# A minibinder on the strands of an IS166 transposase domain

A phenylalanine surrounded by arginines marked the site on this target, the Transposase C of IS166 homeodomain protein from Planctomycetia. The structures and all effects on binding described here were computed, and none was measured.

Target sequence: MNEGAASEIAELERELNRLQRSIRLAIEAQLRKFAGRSFGSLAENQQVATSIHALLDRHGLRVRCSECGHPAILRVSPRGGLAKGAFVFDHTIEGRRTFHGGRATMPELRLVSKPARKNSSRKAVG

Starting binder, 86 residues: MSKKEKRKKKIKKLKKIVKKLIKKLESREDYDDEDIEILKGFLKGFDDYKGDVDILIDMAIMYLEEFFPKYGLKEEFSGLLLSVIQ

Computed backbone of the complex, before any changes:
């Protein structure tokens, strides 16, 4: 007995949500393998962080900051005393550019949905 | 000079550079709104940062080093940035 088109759309929504969660969990599982690692140089660590962000961004994702829970971009800050830099969570909190973390090795990454952006591409690159 | 005084001097110089860059970008037709938001976020952070100030300073320098060539401003701003780094 089919309850009609509304029921079919609701079932489709549930399946899509399941698939989206599976993709996020698969990406998290793969990225967890990087936890505790460093990749040879400041430039290499920065490239890894950039590649991770590009991957997450294509899937509508951000990392979750382990200190505050806000969506963040994983970056590598040059820092005296750490020849290969520091892994930081880069985000804006209450209008302030804010950086949490600062470990020499890749943190364990949890993922969240990318926040919505209003008019983020107003001007063309020309 | 104390470590705290050196940081305040760097922040003062960085704020001047960031303000000038924002004005330069806002006079153009081809700037990225996200870049302006990042720069304004640094200005607000310099006023009342509660985290590791050295990380804030280092990240601001890194973003400026990325933005200058992106907008063809490396030669106009590199001397100012060098005065912060040393």
């Amino acid at each position: 007995m089919n309850e009609g088109a509304a029921s079919e759309i609701a079932e489709l929504e549930r399946e899509l949500n399941r698939l989206q969660r599976s993709i996020r969990l698969a990406i998290e599982a793969q990225l967890r393998k990087f936890a505790g690692r460093s990749f040879g140089s400041l430039a290499e660590n920065q490239q890894v962080a950039t590649s991770i962000h590009a991957l997450l961004d294509r899937h509508g994702l951000r990392v979750r900051c382990s200190e505050c829970g806000h969506p963040a971009i994983l970056r590598v800050s040059p820092r005296g005393g750490l020849a290969k830099g520091a892994f930081v969570f880069d985000h804006t909190i209450e209008g302030r550019r804010t950086f949490h973390g600062g470990r020499a090795t890749m943190p364990e990454l949890r993922l969240v949905s990318k926040p919505a952006r209003k008019n983020s591409s107003r001007k063309a690159v020309g | 000079m104390s470590k705290k005084e050196k940081r305040k001097k760097k922040i003062k110089k960085l704020k001047k550079i960031v303000k000038k860059l924002i004005k330069k970008l806002e006079s153009r037709e081809d700037y990225d709104d996200e870049d302006i938001e990042i720069l304004k976020g640094f200005l607000k952070g310099f006023d009342d940062y509660k985290g590791d100030v050295d990380i804030l300073i280092d990240m601001a320098i890194m973003y400026l080093e990325e933005f200058f060539p992106k907008y063809g401003l490396k030669e106009e701003f590199s001397g100012l940035l060098l005065s912060v780094i040393q």

In the starting model, the binder's second and third helices and the loop between them lay across the target's strands, covering that phenylalanine, F99, and reaching target R75, R79, R96 and R97. Each mutant carried a single replacement in the binder and was compared with the best design so far.

## The first helix

The first mutant, R28->K, changed a residue that had no persistent contact with the target. It scored level with the starting design and was not kept. The lysine made no lasting contact either, so the exchange of positive side chains probably went unfelt at the interface.

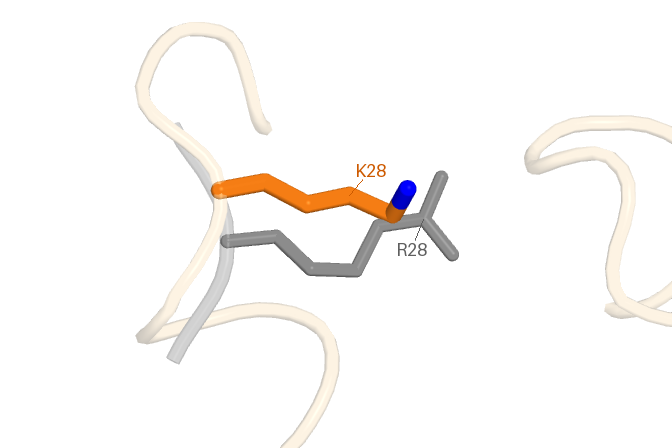
R28->K, with no target residue near enough to draw; close-ups show the old side chain in gray, the new one in orange and target residues in blue. Only one of the repeated predictions is pictured each time, with dashes for its possible hydrogen bonds; some don't hold up in repeat predictions, and the text doesn't count them.

## The third helix and the loop before it

I55->A shortened a third-helix side chain that rested against target R79, V88 and F99. Predicted affinity was lower. Alanine only grazed target S77 and R79, and binder Y63 lost its hydrogen bonds to D90 and R97 and its packing against R75. The isoleucine may have helped seat the whole helix.

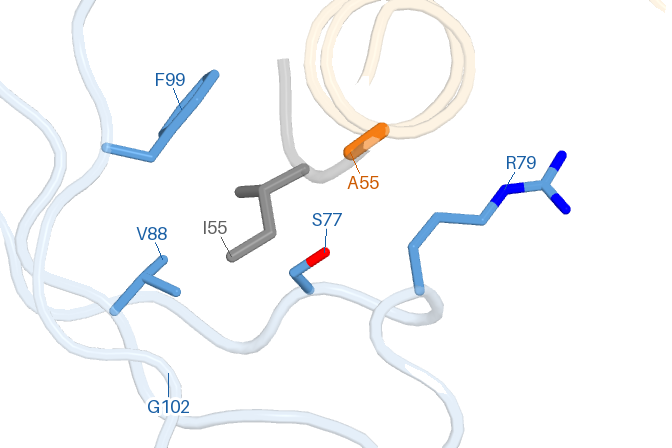
I55->A among target S77, R79, V88 and F99.

I55->V took just one carbon from the same isoleucine, between target R79, V88 and F99. The calculation strongly disfavored it. Valine reached only F99, binder Y49 lost its hydrogen bond to the F99 backbone, and binder Y63 let go of R75 and D90. Both smaller residues apparently fitted poorly, though the contacts do not explain why valine fared worse than alanine.

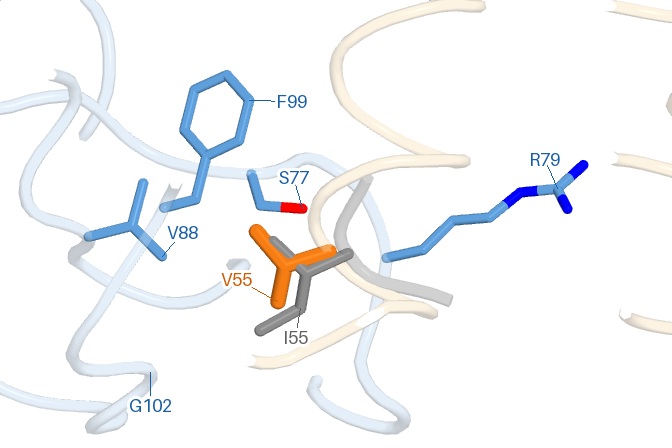
I55->V with target R79, V88 and F99.

In the loop, D52->H replaced an aspartate that formed a salt bridge with target R79. Predicted affinity was essentially unchanged, and the aspartate stayed. Histidine brushed target F99 and G101, while binder Y49 gained contact with T98 and binder D58 shifted from P78 to R79. Either the bridge contributed little or these adjustments made up for it.

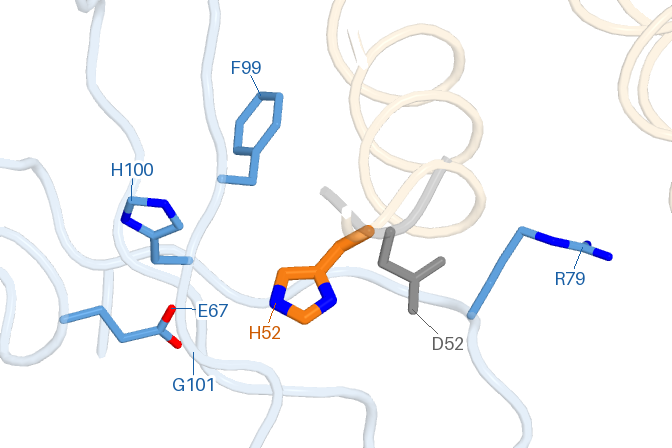
D52->H near target R79, F99 and G101.

Y63->L removed a third-helix tyrosine that lay against target R75 and D90 and hydrogen-bonded to D90 and R97. This mutant scored far below the starting design. Leucine made only glancing contact with R75 and R97. This charged patch probably needed the reach of the ring and its hydroxyl, and leucine offered neither.

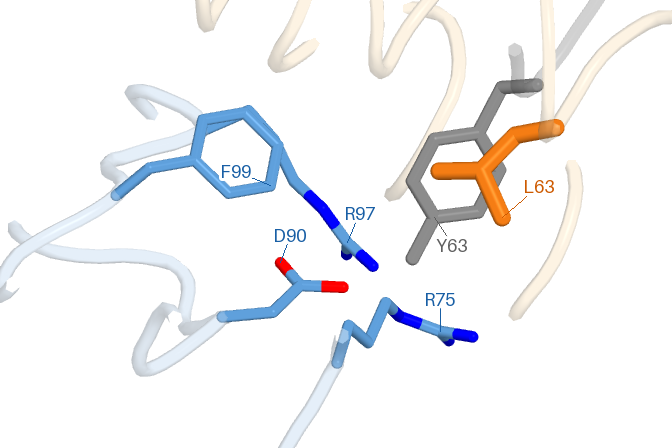
Y63->L facing target R75, D90 and R97.

## The second helix against R97 and F99

F42->M exchanged a ring that leaned on target R97 and F99 for a flexible chain. The calculation showed no real preference, and the replacement was dropped. Methionine merely skimmed R97. Binder K44 and D47 gained backbone hydrogen bonds to target R96, and binder D32 paired with R117, but the salt bridge from binder D48 to R96 and some neighboring packing were lost. Gains and losses may have canceled.

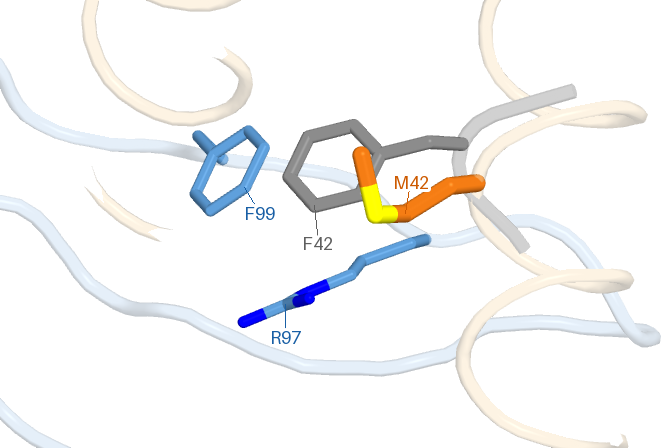
F42->M beside target R97 and F99.

One turn earlier, I38->W put a large ring in place of an isoleucine touching target R97. It was predicted to destabilize the complex severely. Tryptophan still met R97 and also reached target I73, so the contacts alone do not account for the penalty. Its shape may have been hard to accommodate.

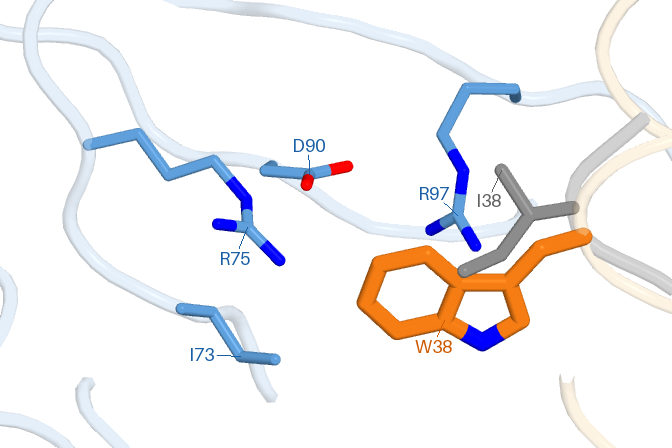
I38->W with target I73 and R97.

F42->L again replaced the phenylalanine resting on target R97 and F99. It scored above the starting design and became the best design so far. Leucine kept both contacts, which methionine had not. A compact, branched hydrocarbon may have fitted the arginine's aliphatic stem and the target's ring more comfortably than phenylalanine did.

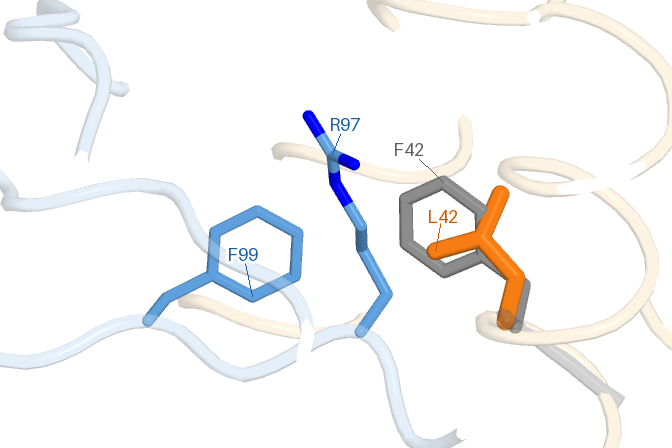
F42->L against target R97 and F99.

## Around F99 and R96

With L42 in place, L56->I altered a third-helix residue in contact with target F99. Predicted affinity stayed about where it was, and leucine was retained. Isoleucine touched the same ring, suggesting that either isomer could supply the hydrophobic surface.

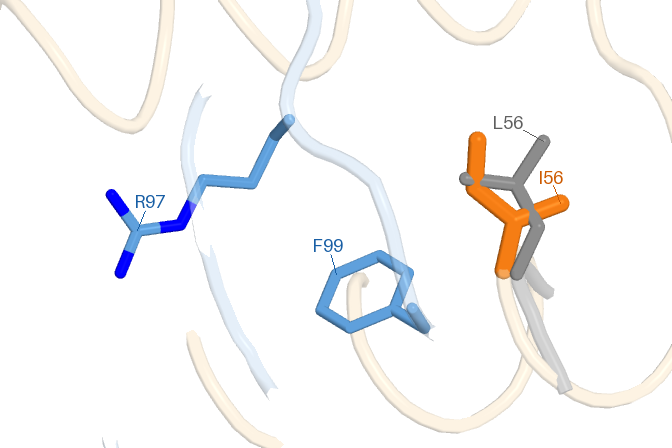
L56->I near target R97 and F99.

D48->G removed a loop side chain that lay along target R96 and formed a salt bridge with it. The calculation favored this mutant, which was carried forward with L42 as the best design so far. Glycine had no persistent target contact, but the backbones of binder K44 and D47 now hydrogen-bonded to R96. Its flexibility may have let the loop settle around the arginine. The same bonds had appeared with F42->M without a net gain, so they may be only part of the reason.

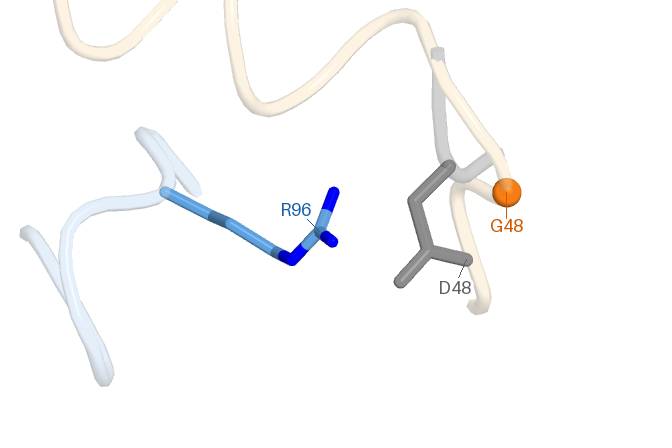
D48->G next to target R96.

## Along the second helix

I38->V trimmed the isoleucine that contacted target R97. The mutant scored below the best design so far. Valine still touched R97, and binder Y63 gained packing there, but Y63 lost a hydrogen bond it had by then formed to R75. Binder K44 also lost contact with G95, and binder I55 with F99. Together with the tryptophan result, this suggested a narrow preference for isoleucine's size and shape.

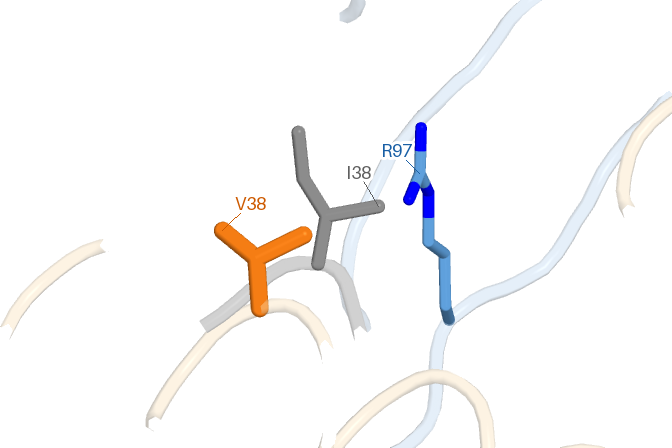
I38->V beside target R97.

G45->W introduced a bulky side chain where glycine lightly touched target R96 and R97. Predicted affinity was much lower. The binder could no longer be placed reliably, so there were no new contacts to interpret. Most likely the helix passed too close to the target strand to leave room for the ring.

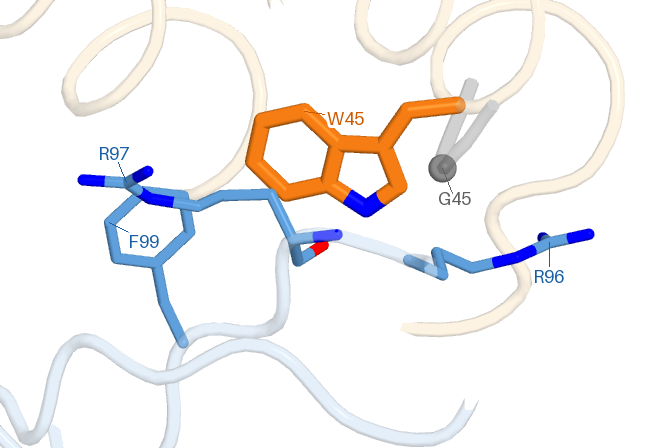
G45->W with target R96, R97 and F99.

## Back on the first helix

K9->I replaced a lysine that had no regular partner on the target. The mutant scored about the same as the best design so far and was set aside. Isoleucine stayed clear of the target too, which probably explains the indifference. A salt bridge appeared elsewhere, between binder E66 and target R75, without evident benefit.

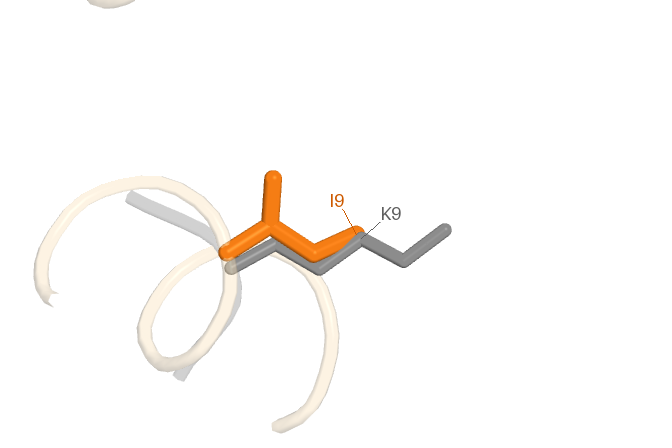
K9->I, with no target residue close enough to be shown.

## The third helix along R75 to R79

M62->F changed a methionine that, in the best design so far, lay against target P78. The calculation disfavored it. The ring contacted target R75 instead, and was perhaps too rigid to follow methionine's path to the proline.

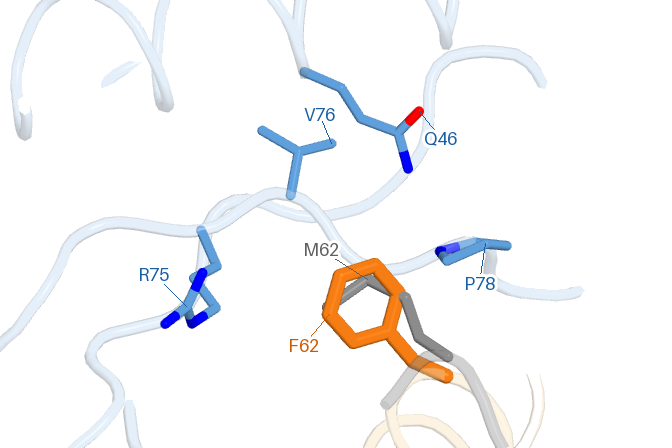
M62->F with target R75, V76 and P78.

D58->R reversed the charge of a residue then making only light contact with target S77, P78, R79 and G80. It was predicted to destabilize the complex greatly. No dependable binding arrangement emerged. A long, positive side chain so near R79 could have brought both repulsion and crowding.

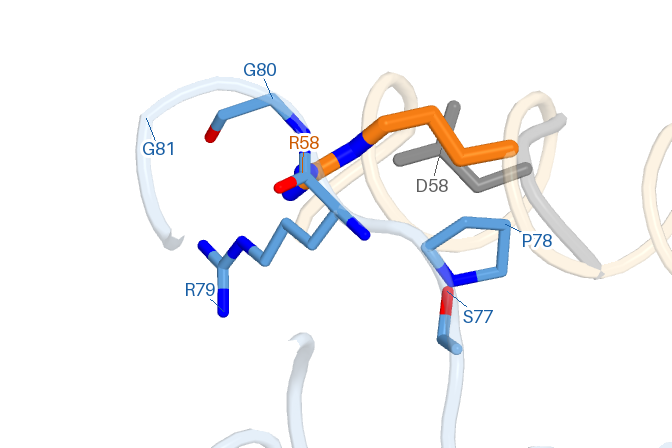
D58->R, laid onto the earlier design's pose, near target S77, P78, R79 and G80.

I55->Y enlarged the residue nestled against target R79, V88 and F99. Predicted affinity was lower. Tyrosine spread across target S77, R79, A86, V88 and G102 and hydrogen-bonded to R79 and the G102 backbone, while binder E66 paired with R75. However, the contact from position 55 to F99 was lost, as was the backbone bond from binder D47 to R96. Since smaller residues had also been disfavored, a close fit here seemed to matter more than added contacts.

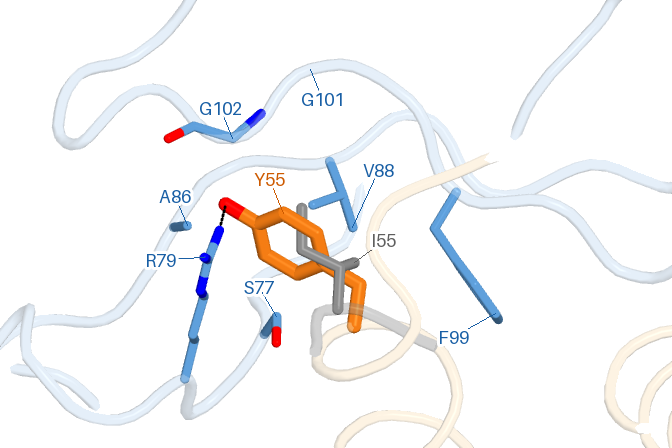
I55->Y among target S77, R79, A86, V88, F99 and G102.

## The interface as a whole

The best design overall combined F42->L and D48->G. It scored far above the start, and its interface was predicted with confidence.

Final binder: MSKKEKRKKKIKKLKKIVKKLIKKLESREDYDDEDIEILKGLLKGFDGYKGDVDILIDMAIMYLEEFFPKYGLKEEFSGLLLSVIQ

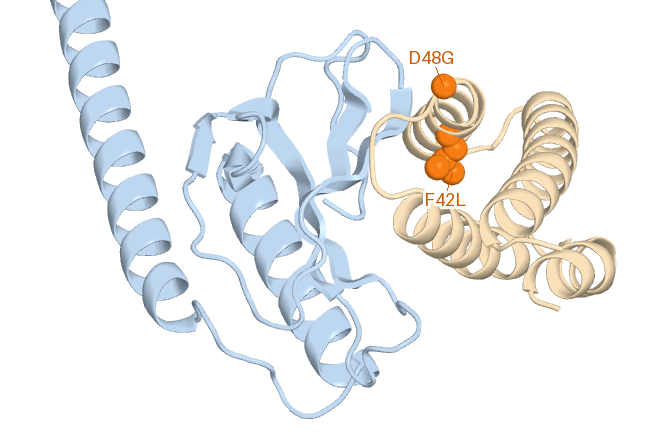
The final complex, with the target in pale blue, the binder in pale orange and the positions changed from the start as orange spheres.

The predictions favored a closely fitted hydrophobic cover over target F99, formed by binder L42, I55, L56 and M59. Leucine was the best of the residues tried at 42, and isoleucine at both 55 and 38, the latter beside target R97. Position 56 accepted either isomer. At 63 the calculation preferred tyrosine, whose hydroxyl could bond to target R75, D90 and R97, and at 62 it preferred methionine against P78.

Along target R96 and R97, the favored arrangement used backbone hydrogen bonds from binder G41, K44 and D47, with glycine at 45 and 48. Salt bridges looked less decisive, since the one from binder position 52 could be lost without a net predicted cost and the one from 48 with a gain. The changes to avoid, by these predictions, were tryptophan at 38 or 45, phenylalanine at 62, arginine at 58, shortening the side chains at 38, 55 or 63, and enlarging the one at 55.